Client: The target is bacterial ribose 5-phosphate isomerase B.

Target sequence: MKVVIGADHAGYVLKENIKTYLNAKDIAFTDIGTFKEESVDYPEFAYKVGNAILKEEADMGILICGTGIGMSISANKIKGIRAALVHNKETAELSRLHNNANVLCIGSRQTEKDTALELLDAWLNTSFEGGRHEKRIDLINKLTGL

Starting minibinder: MSFREQFADLLGQVMKAAAELPDKERAAEILGYTRDSLANATGVALRKIARVIREHPGDEELIREVIEEQESNTLSVLRIALDDLEMEQ

Computed backbone of the complex, before any changes:
């Protein structure tokens, strides 16, 4: 499994904590920034993470901003990306089980570190169920052209 | 192409693209994160390969599969770096 991770300035500290977690779990990652807490524009990071997945250079993506909302919106404009904004273990699991989410979005100002690591662990270890859920994903793609 | 050839080719492209980028601070930033991400990927690779050899010493197919996965993970760091450099021109 290879992970690409990005964050804006509000997500920087949580991104660094997640990198420590991924390394401890022997999960390879590419960190594409940001690398300082100075203000940056989150859509650039969402695009880079989504593009890496689209090109099959990463399997999964992680995007962090203040609320996670901007990252989710931006990433979901990219064809083939299913970005899920999650707040807890249950929604992290369901986003994998039912929605085949390939990008995890977290709000650093809405989610404490330990909760973020718990939901990340659940997300990384949950598989897509397929079946009727695959047909619904296909319908999203058909209706949007994405 | 072998892993060695792919690695050398991608690394060469990354270095050339970084040297040609007008924004030298941005080029240095991309090279910095590439260095750090390569360190992570190679550290993970060596730990996983050592583990599979120790735990499954006679399973040549499993050992090969693990090695190939780690090679793919390592190359991906360079491909992402190259993509980022190409977006910057």
């Amino acid at each position: 499994m290879k992970v690409v991770i990005g964050a804006d300035h509000a997500g920087y500290v949580l991104k660094e904590n997640i990198k420590t977690y991924l390394n401890a779990k022997d999960i390879a990652f590419t960190d594409i920034g940001t690398f300082k807490e100075e203000s940056v524009d989150y859509p650039e990071f969402a695009y880079k993470v989504g593009n890496a997945i689209l090109k099959e250079e990463a399997d999964m993506g992680i995007l962090i901003c203040g609320t996670g909302i901007g990252m989710s919106i931006s990433a979901n404009k990219i064809k083939g990306i299913r970005a899920a904004l999650v707040h807890n273990k249950e929604t992290a699991e369901l986003s994998r089980l039912h929605n085949n989410a390939n990008v995890l979005c977290i709000g650093s100002r809405q989610t404490e570190k330990d909760t973020a690591l718990e939901l990340l662990d659940a997300w990384l270890n949950t598989s897509f169920e397929g079946g009727r859920h695959e047909k619904r994903i296909d319908l999203i793609n058909k209706l949007t052209g994405l | 192409m072998s892993f060695r050839e792919q690695f050398a080719d991608l690394l060469g492209q990354v270095m050339k693209a970084a040297a040609e980028l007008p924004d030298k601070e941005r080029a240095a930033e991309i090279l910095g994160y590439t260095r750090d991400s390569l360190a992570n990927a190679t550290g993970v690779a060596l730990r996983k390969i050592a583990r599979v050899i120790r735990e499954h010493p006679g399973d040549e197919e499993l050992i090969r599969e693990v090695i190939e996965e780690q090679e793919s993970n390592t190359l991906s760091v360079l491909r992402i770096a190259l993509d980022d450099l190409e977006m910057e021109q």

Consultant: All structures and binding outcomes here are computed predictions, not measurements.

Client: Trial 1 makes the substitution R47Q in the binder's second helix. How does it fare?

Consultant: It is inferior by the score to the parent, meaning the best design so far. R47 forms a salt bridge with target D26 and a hydrogen bond with target N23, whereas the shorter, neutral glutamine only grazes D26. The site probably needs arginine's charge and reach, and R47 stays.

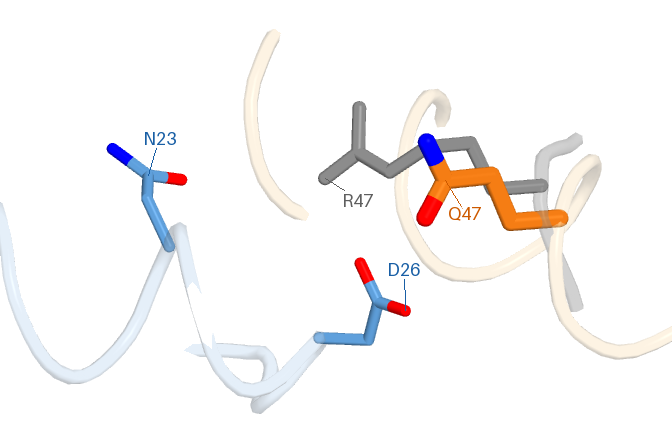
R47Q beside target N23 and D26, with the old side chain gray, the new one orange and target residues blue. In every panel, a dashed line is a polar contact in that particular model; the discussion ignores those that don't recur across predictions.

Client: Trial 2 combines S37F and N40Y in the same helix.

Consultant: By the score, the pair is far inferior. Binder S37 rests on target T30 and hydrogen-bonds to the D31 backbone, while binder N40 bonds to target N23 and the F29 backbone. The variant cannot be placed reliably on the target. Aromatic rings may crowd this close approach, but neither substitution can be blamed alone.

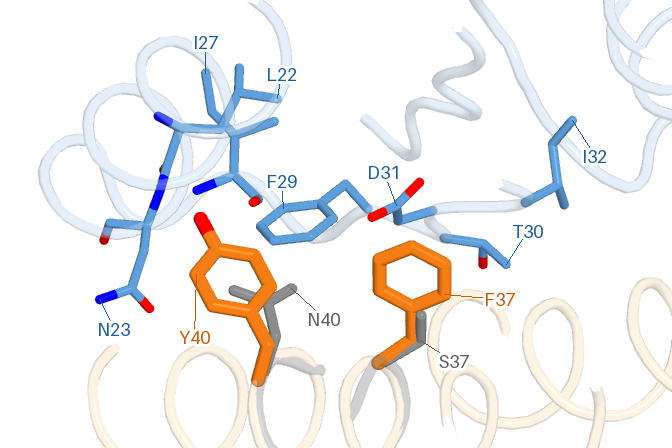
S37F and N40Y laid onto the parent's pose, with target N23, F29, T30 and D31 among the residues drawn.

Client: What about N40V, in trial 3?

Consultant: It is level with the parent by the score, and a tie leaves the parent in place. Valine still lies against target F29 but gives up asparagine's hydrogen bonds, and binder R26 loses its salt bridge to target E44. Those bonds seem dispensable when the replacement is compact.

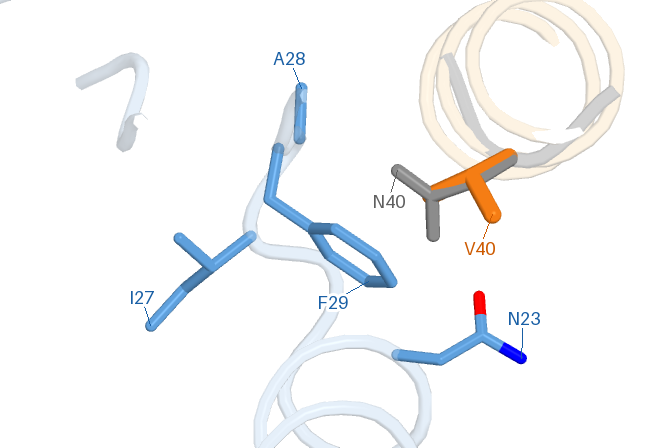
N40V beside target N23, I27, A28 and F29.

Client: And N40I, in trial 4?

Consultant: That one is inferior by the score, so N40 remains. Isoleucine presses against target N23 and F29 without hydrogen bonding. Since valine is tolerated, the likely cost is extra nonpolar bulk against the polar N23.

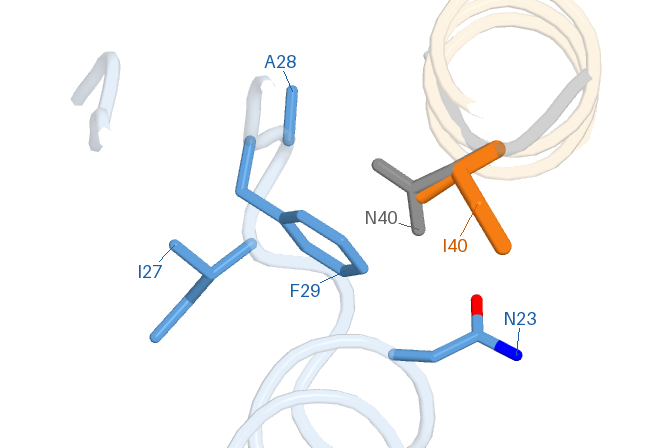
N40I beside target N23, I27, A28 and F29.

Client: Trial 5 moves to the binder's third helix with R79I.

Consultant: The score rates it equivalent, and R79 stays. Either side chain lies against target E57, suggesting that a positive charge is optional here. Elsewhere, binder S76 gains a hydrogen bond to target K2, and binder I80 loses touch with target V4.

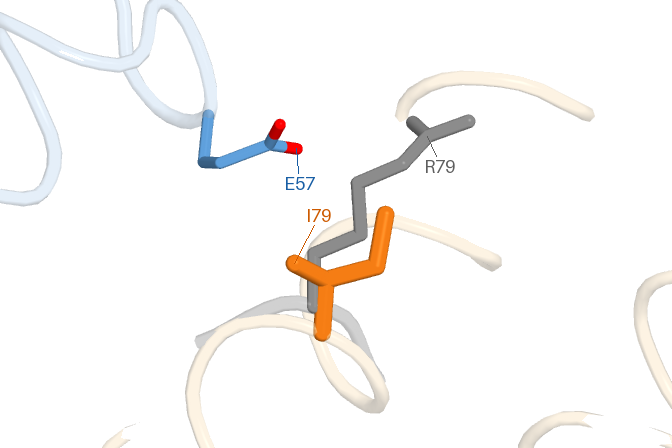
R79I next to target E57.

Client: Trial 6 is S37K, in the second helix.

Consultant: It is far inferior by the score and is dropped. Serine's fit against target T30 and the D31 backbone gives way to a complex with no dependable arrangement. Lysine is probably too long for a spot where the helix runs so near the target's strand.

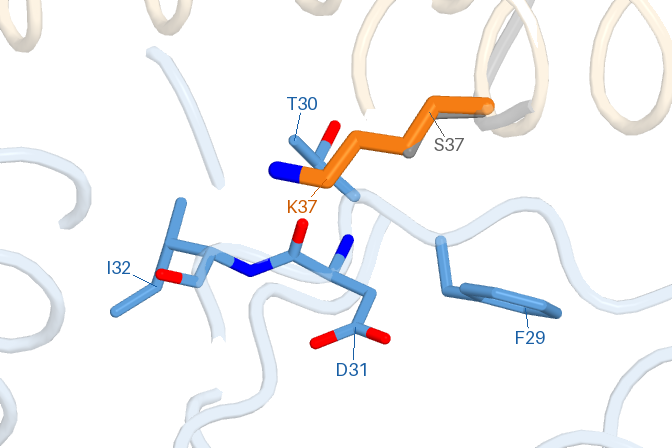
S37K laid onto the parent's pose, beside target F29, T30, D31 and I32.

Client: What does D84N do in trial 7?

Consultant: It is superior by the score and becomes the parent. This third-helix position loses its salt bridge to target K48 but still leans on that lysine. Binder E29 gains a salt bridge to target K36, and binder S76 gains hydrogen bonds to target K2 and E57. Meanwhile binder Y33 and I80 part from target T30 and V4, respectively. Removing the charge may let the helices settle differently, repaying the lost bridge.

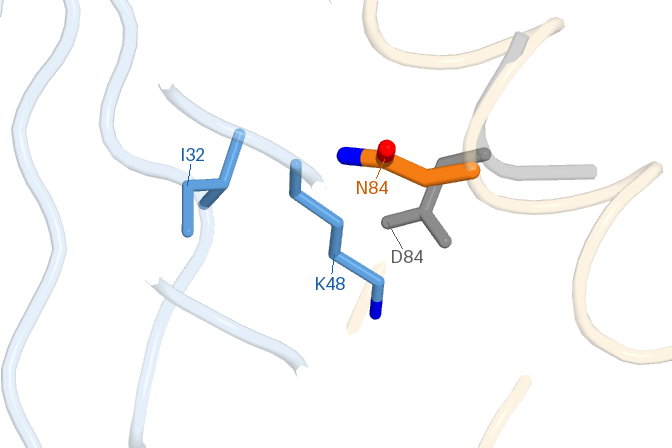
D84N beside target I32 and K48.

Client: Trial 8 changes that position again, with N84V.

Consultant: The two are comparable by the score, so N84 is retained. Valine keeps the contact with target K48 and adds one with target I32. A nonpolar side chain evidently fits, though it brings no clear gain alone.

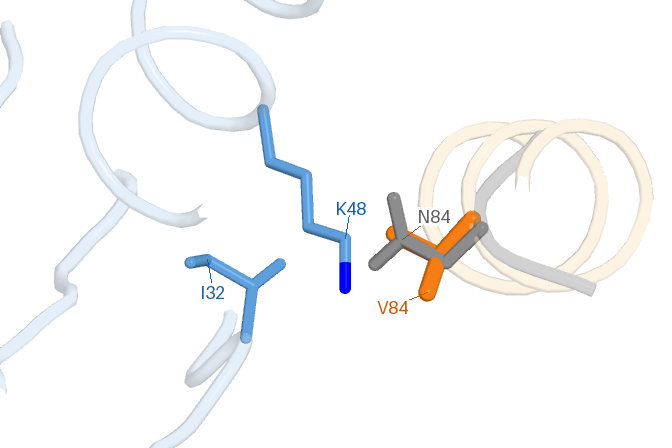
N84V beside target I32 and K48.

Client: Trial 9 makes I30V in the second helix.

Consultant: By the score, little changes, and I30 stays. Isoleucine only brushes target F35, and the shorter valine has no lasting target contact, so there is probably little to lose.

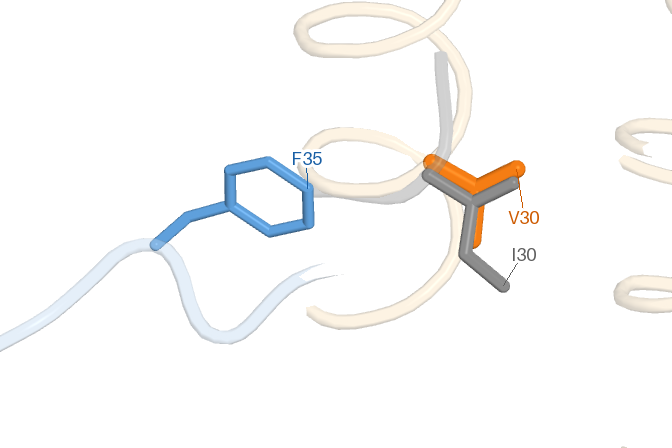
I30V near target F35.

Client: How about S76I, in the third helix, for trial 10?

Consultant: The variant is far inferior by the score and is set aside. Serine's hydroxyl hydrogen-bonds to target K2 and E57, while isoleucine merely sits against them. Binder K48, N73 and R79 also lose contacts, and binder D83 comes near the like-charged target E57. A bulky hydrocarbon between charged residues plausibly unsettles the surrounding interface.

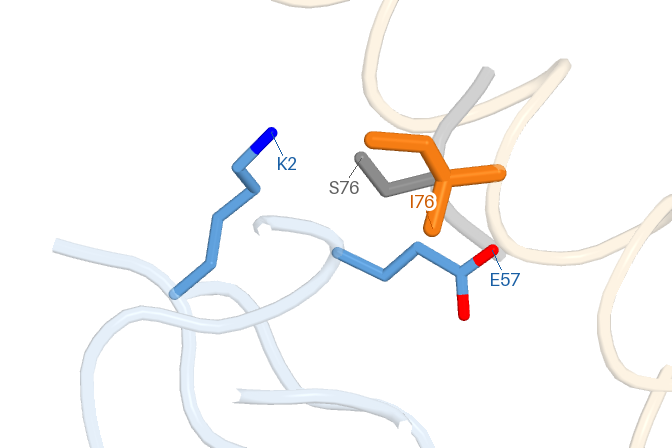
S76I beside target K2 and E57.

Client: Trial 11 is Y33F, in the second helix.

Consultant: It ties with the parent by the score, leaving Y33 in place. Both rings cover target D31, I32, G33 and F35, and only tyrosine hydrogen-bonds to the F35 backbone. The ring appears to matter more than its hydroxyl.

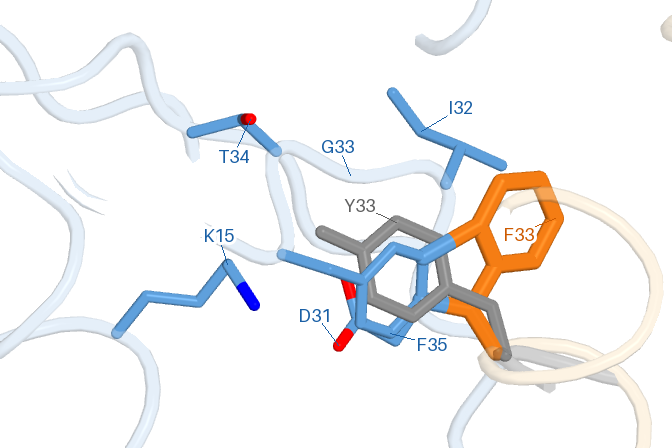
Y33F with target K15 and the stretch from D31 to F35.

Client: Trial 12 pairs R26M, in the second helix, with N84V.

Consultant: Together they are superior by the score, and both carry forward. Binder R26 sits near the like-charged target K48, whereas methionine makes no persistent target contact. Binder V84 again adds target I32 to its contact with K48. Because N84V alone ties, the gain seems to require R26M, perhaps through relief of repulsion, though it may need both.

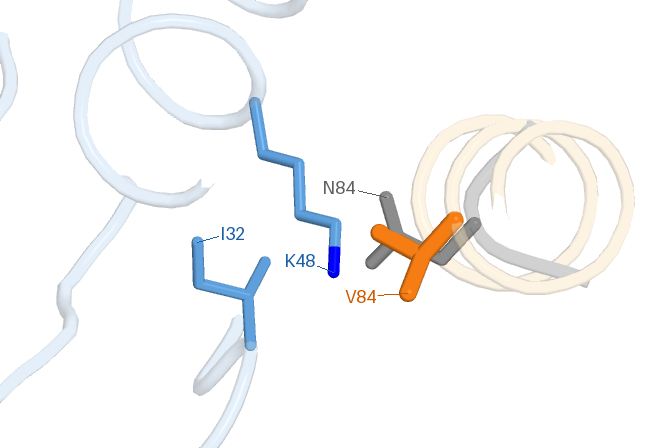
N84V, one of the paired substitutions, beside target I32 and K48.

Client: What happens with S37D in trial 13?

Consultant: The score ranks it inferior, so serine stays. Aspartate preserves the contact with target T30 and the bond to the D31 backbone, but binder D36 loses its salt bridge to target K19, and nearby packing shifts. A larger, charged group may sit poorly beside the acidic D31.

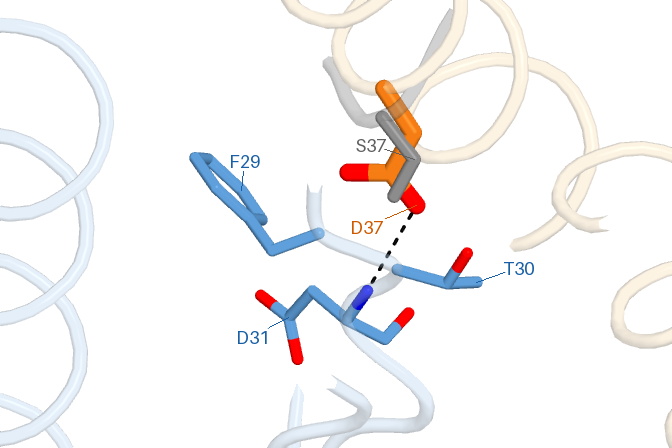
S37D beside target F29, T30 and D31.

Client: Trial 14 places E88L near the end of the third helix.

Consultant: It comes out even by the score and is not kept. Glutamate forms a salt bridge with target K48 but lies near the like-charged target E44; leucine just skims target V40 and K48. Losing an attraction and a repulsion together may cancel out.

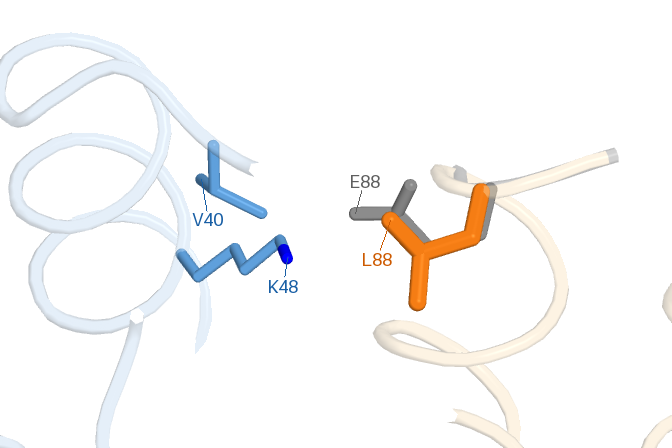
E88L near target V40 and K48.

Client: Trial 15 is I80V, in the same helix.

Consultant: By the score it matches the parent, which keeps I80. Both side chains nestle against target T30, A52 and E57, so the smaller branched residue apparently covers this patch adequately.

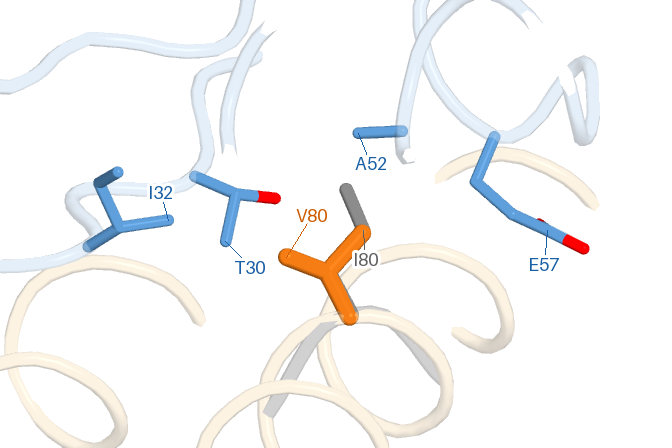
I80V among target T30, I32, A52 and E57.

Client: And I53R, in the second helix, for trial 16?

Consultant: This proves superior by the score and becomes the parent. Neither residue holds a contact with the target, so local interactions don't explain the result. Farther along the helix, binder E25 gains a salt bridge to target K36, and binder M26 and E29 settle against target F35. The effect is presumably indirect.

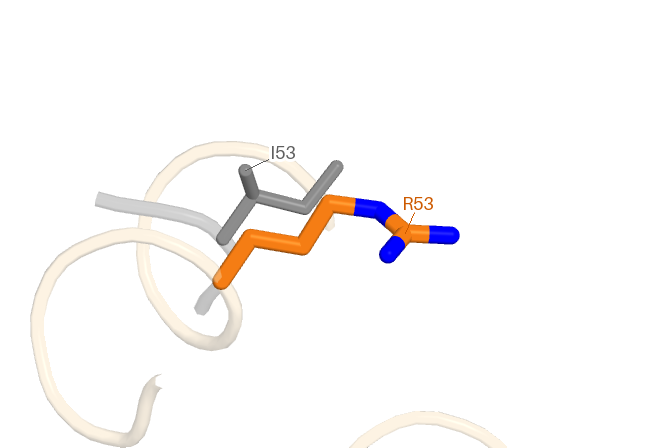
I53R, with no target residue close enough to be drawn.

Client: Trial 17 combines D36E in the second helix with M87Q in the third.

Consultant: The pair is on a par with the parent by the score, and neither is adopted. Either acid at binder position 36 pairs with target K19 while lying near the acidic E16 and D31. Binder Q87 retains methionine's contact with target Y47 but not with K48 or N51, hinting that those contacts are expendable.

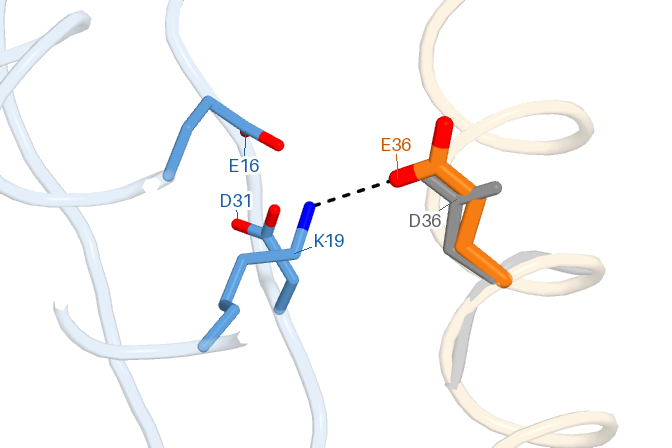
D36E beside target E16, K19 and D31.

Client: Trial 18 joins S37N with Q70W, in the third helix.

Consultant: This combination is inferior by the score and is discarded. Asparagine keeps serine's contacts with target T30 and D31, and binder position 70 has no stable target contact either way. However, binder E25, I30 and Y33 lose contacts with target K36, F35 and D31, respectively. Extra bulk at position 37 would fit the earlier trials, but Q70W may contribute.

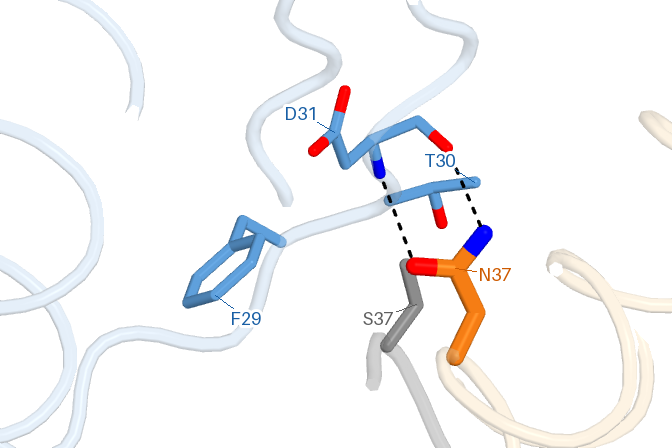
S37N beside target F29, T30 and D31.

Client: Trial 19 applies N40I to the current parent.

Consultant: Here it is far inferior by the score, and N40 stays. Asparagine hydrogen-bonds to target N23 and the backbones of I27 and F29, whereas isoleucine only rests against N23 and F29. Binder D36 also loses its salt bridge to target K19. The penalty may exceed that in trial 4 because this parent has a richer polar network to disturb.

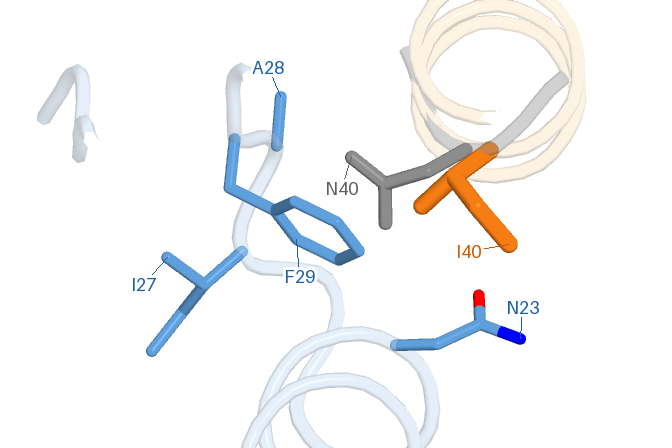
N40I in the current parent, beside target N23, I27, A28 and F29.

Client: Which design is best overall?

Consultant: The design from trial 16, which is far superior to the start by the score and has a confidently predicted interface. It carries R26M, I53R and D84V, the last by way of D84N.

Final sequence: MSFREQFADLLGQVMKAAAELPDKEMAAEILGYTRDSLANATGVALRKIARVRREHPGDEELIREVIEEQESNTLSVLRIALDVLEMEQ

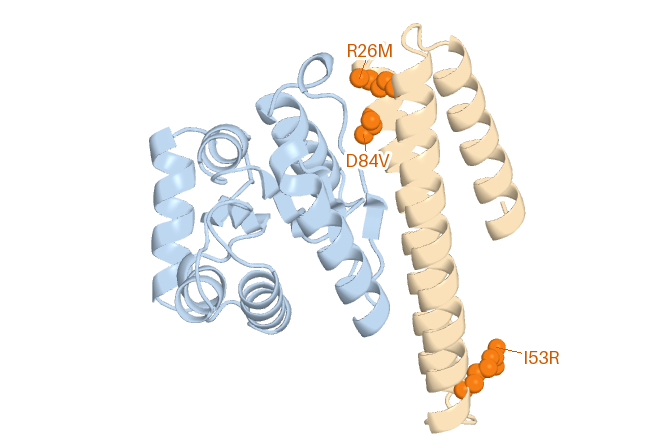
The whole final complex, with the target pale blue, the binder pale orange and side chains that differ from the start as orange spheres.

Client: What does this target want from a binder?

Consultant: The predictions favor well-fitted polar side chains at the core of the interface: a small serine at binder position 37 against target T30 and D31, serine at 76 bonding to target K2 and E57, and arginine at 47 reaching target N23 and D26. Binder position 40 suits asparagine beside target N23 and F29, with valine tolerated in the starting design.

Around these, they favor an aromatic ring at binder position 33 over target D31 to F35, isoleucine or valine at 80, and uncharged residues at 26 and 84. Arginine at 53 helps for unclear reasons, while binder positions 30, 36, 79, 87 and 88 accept the substitutions tried.

For predicted binding, avoid enlarging binder residue 37, placing isoleucine at 40 or 76, or trading R47 for a shorter, neutral side chain.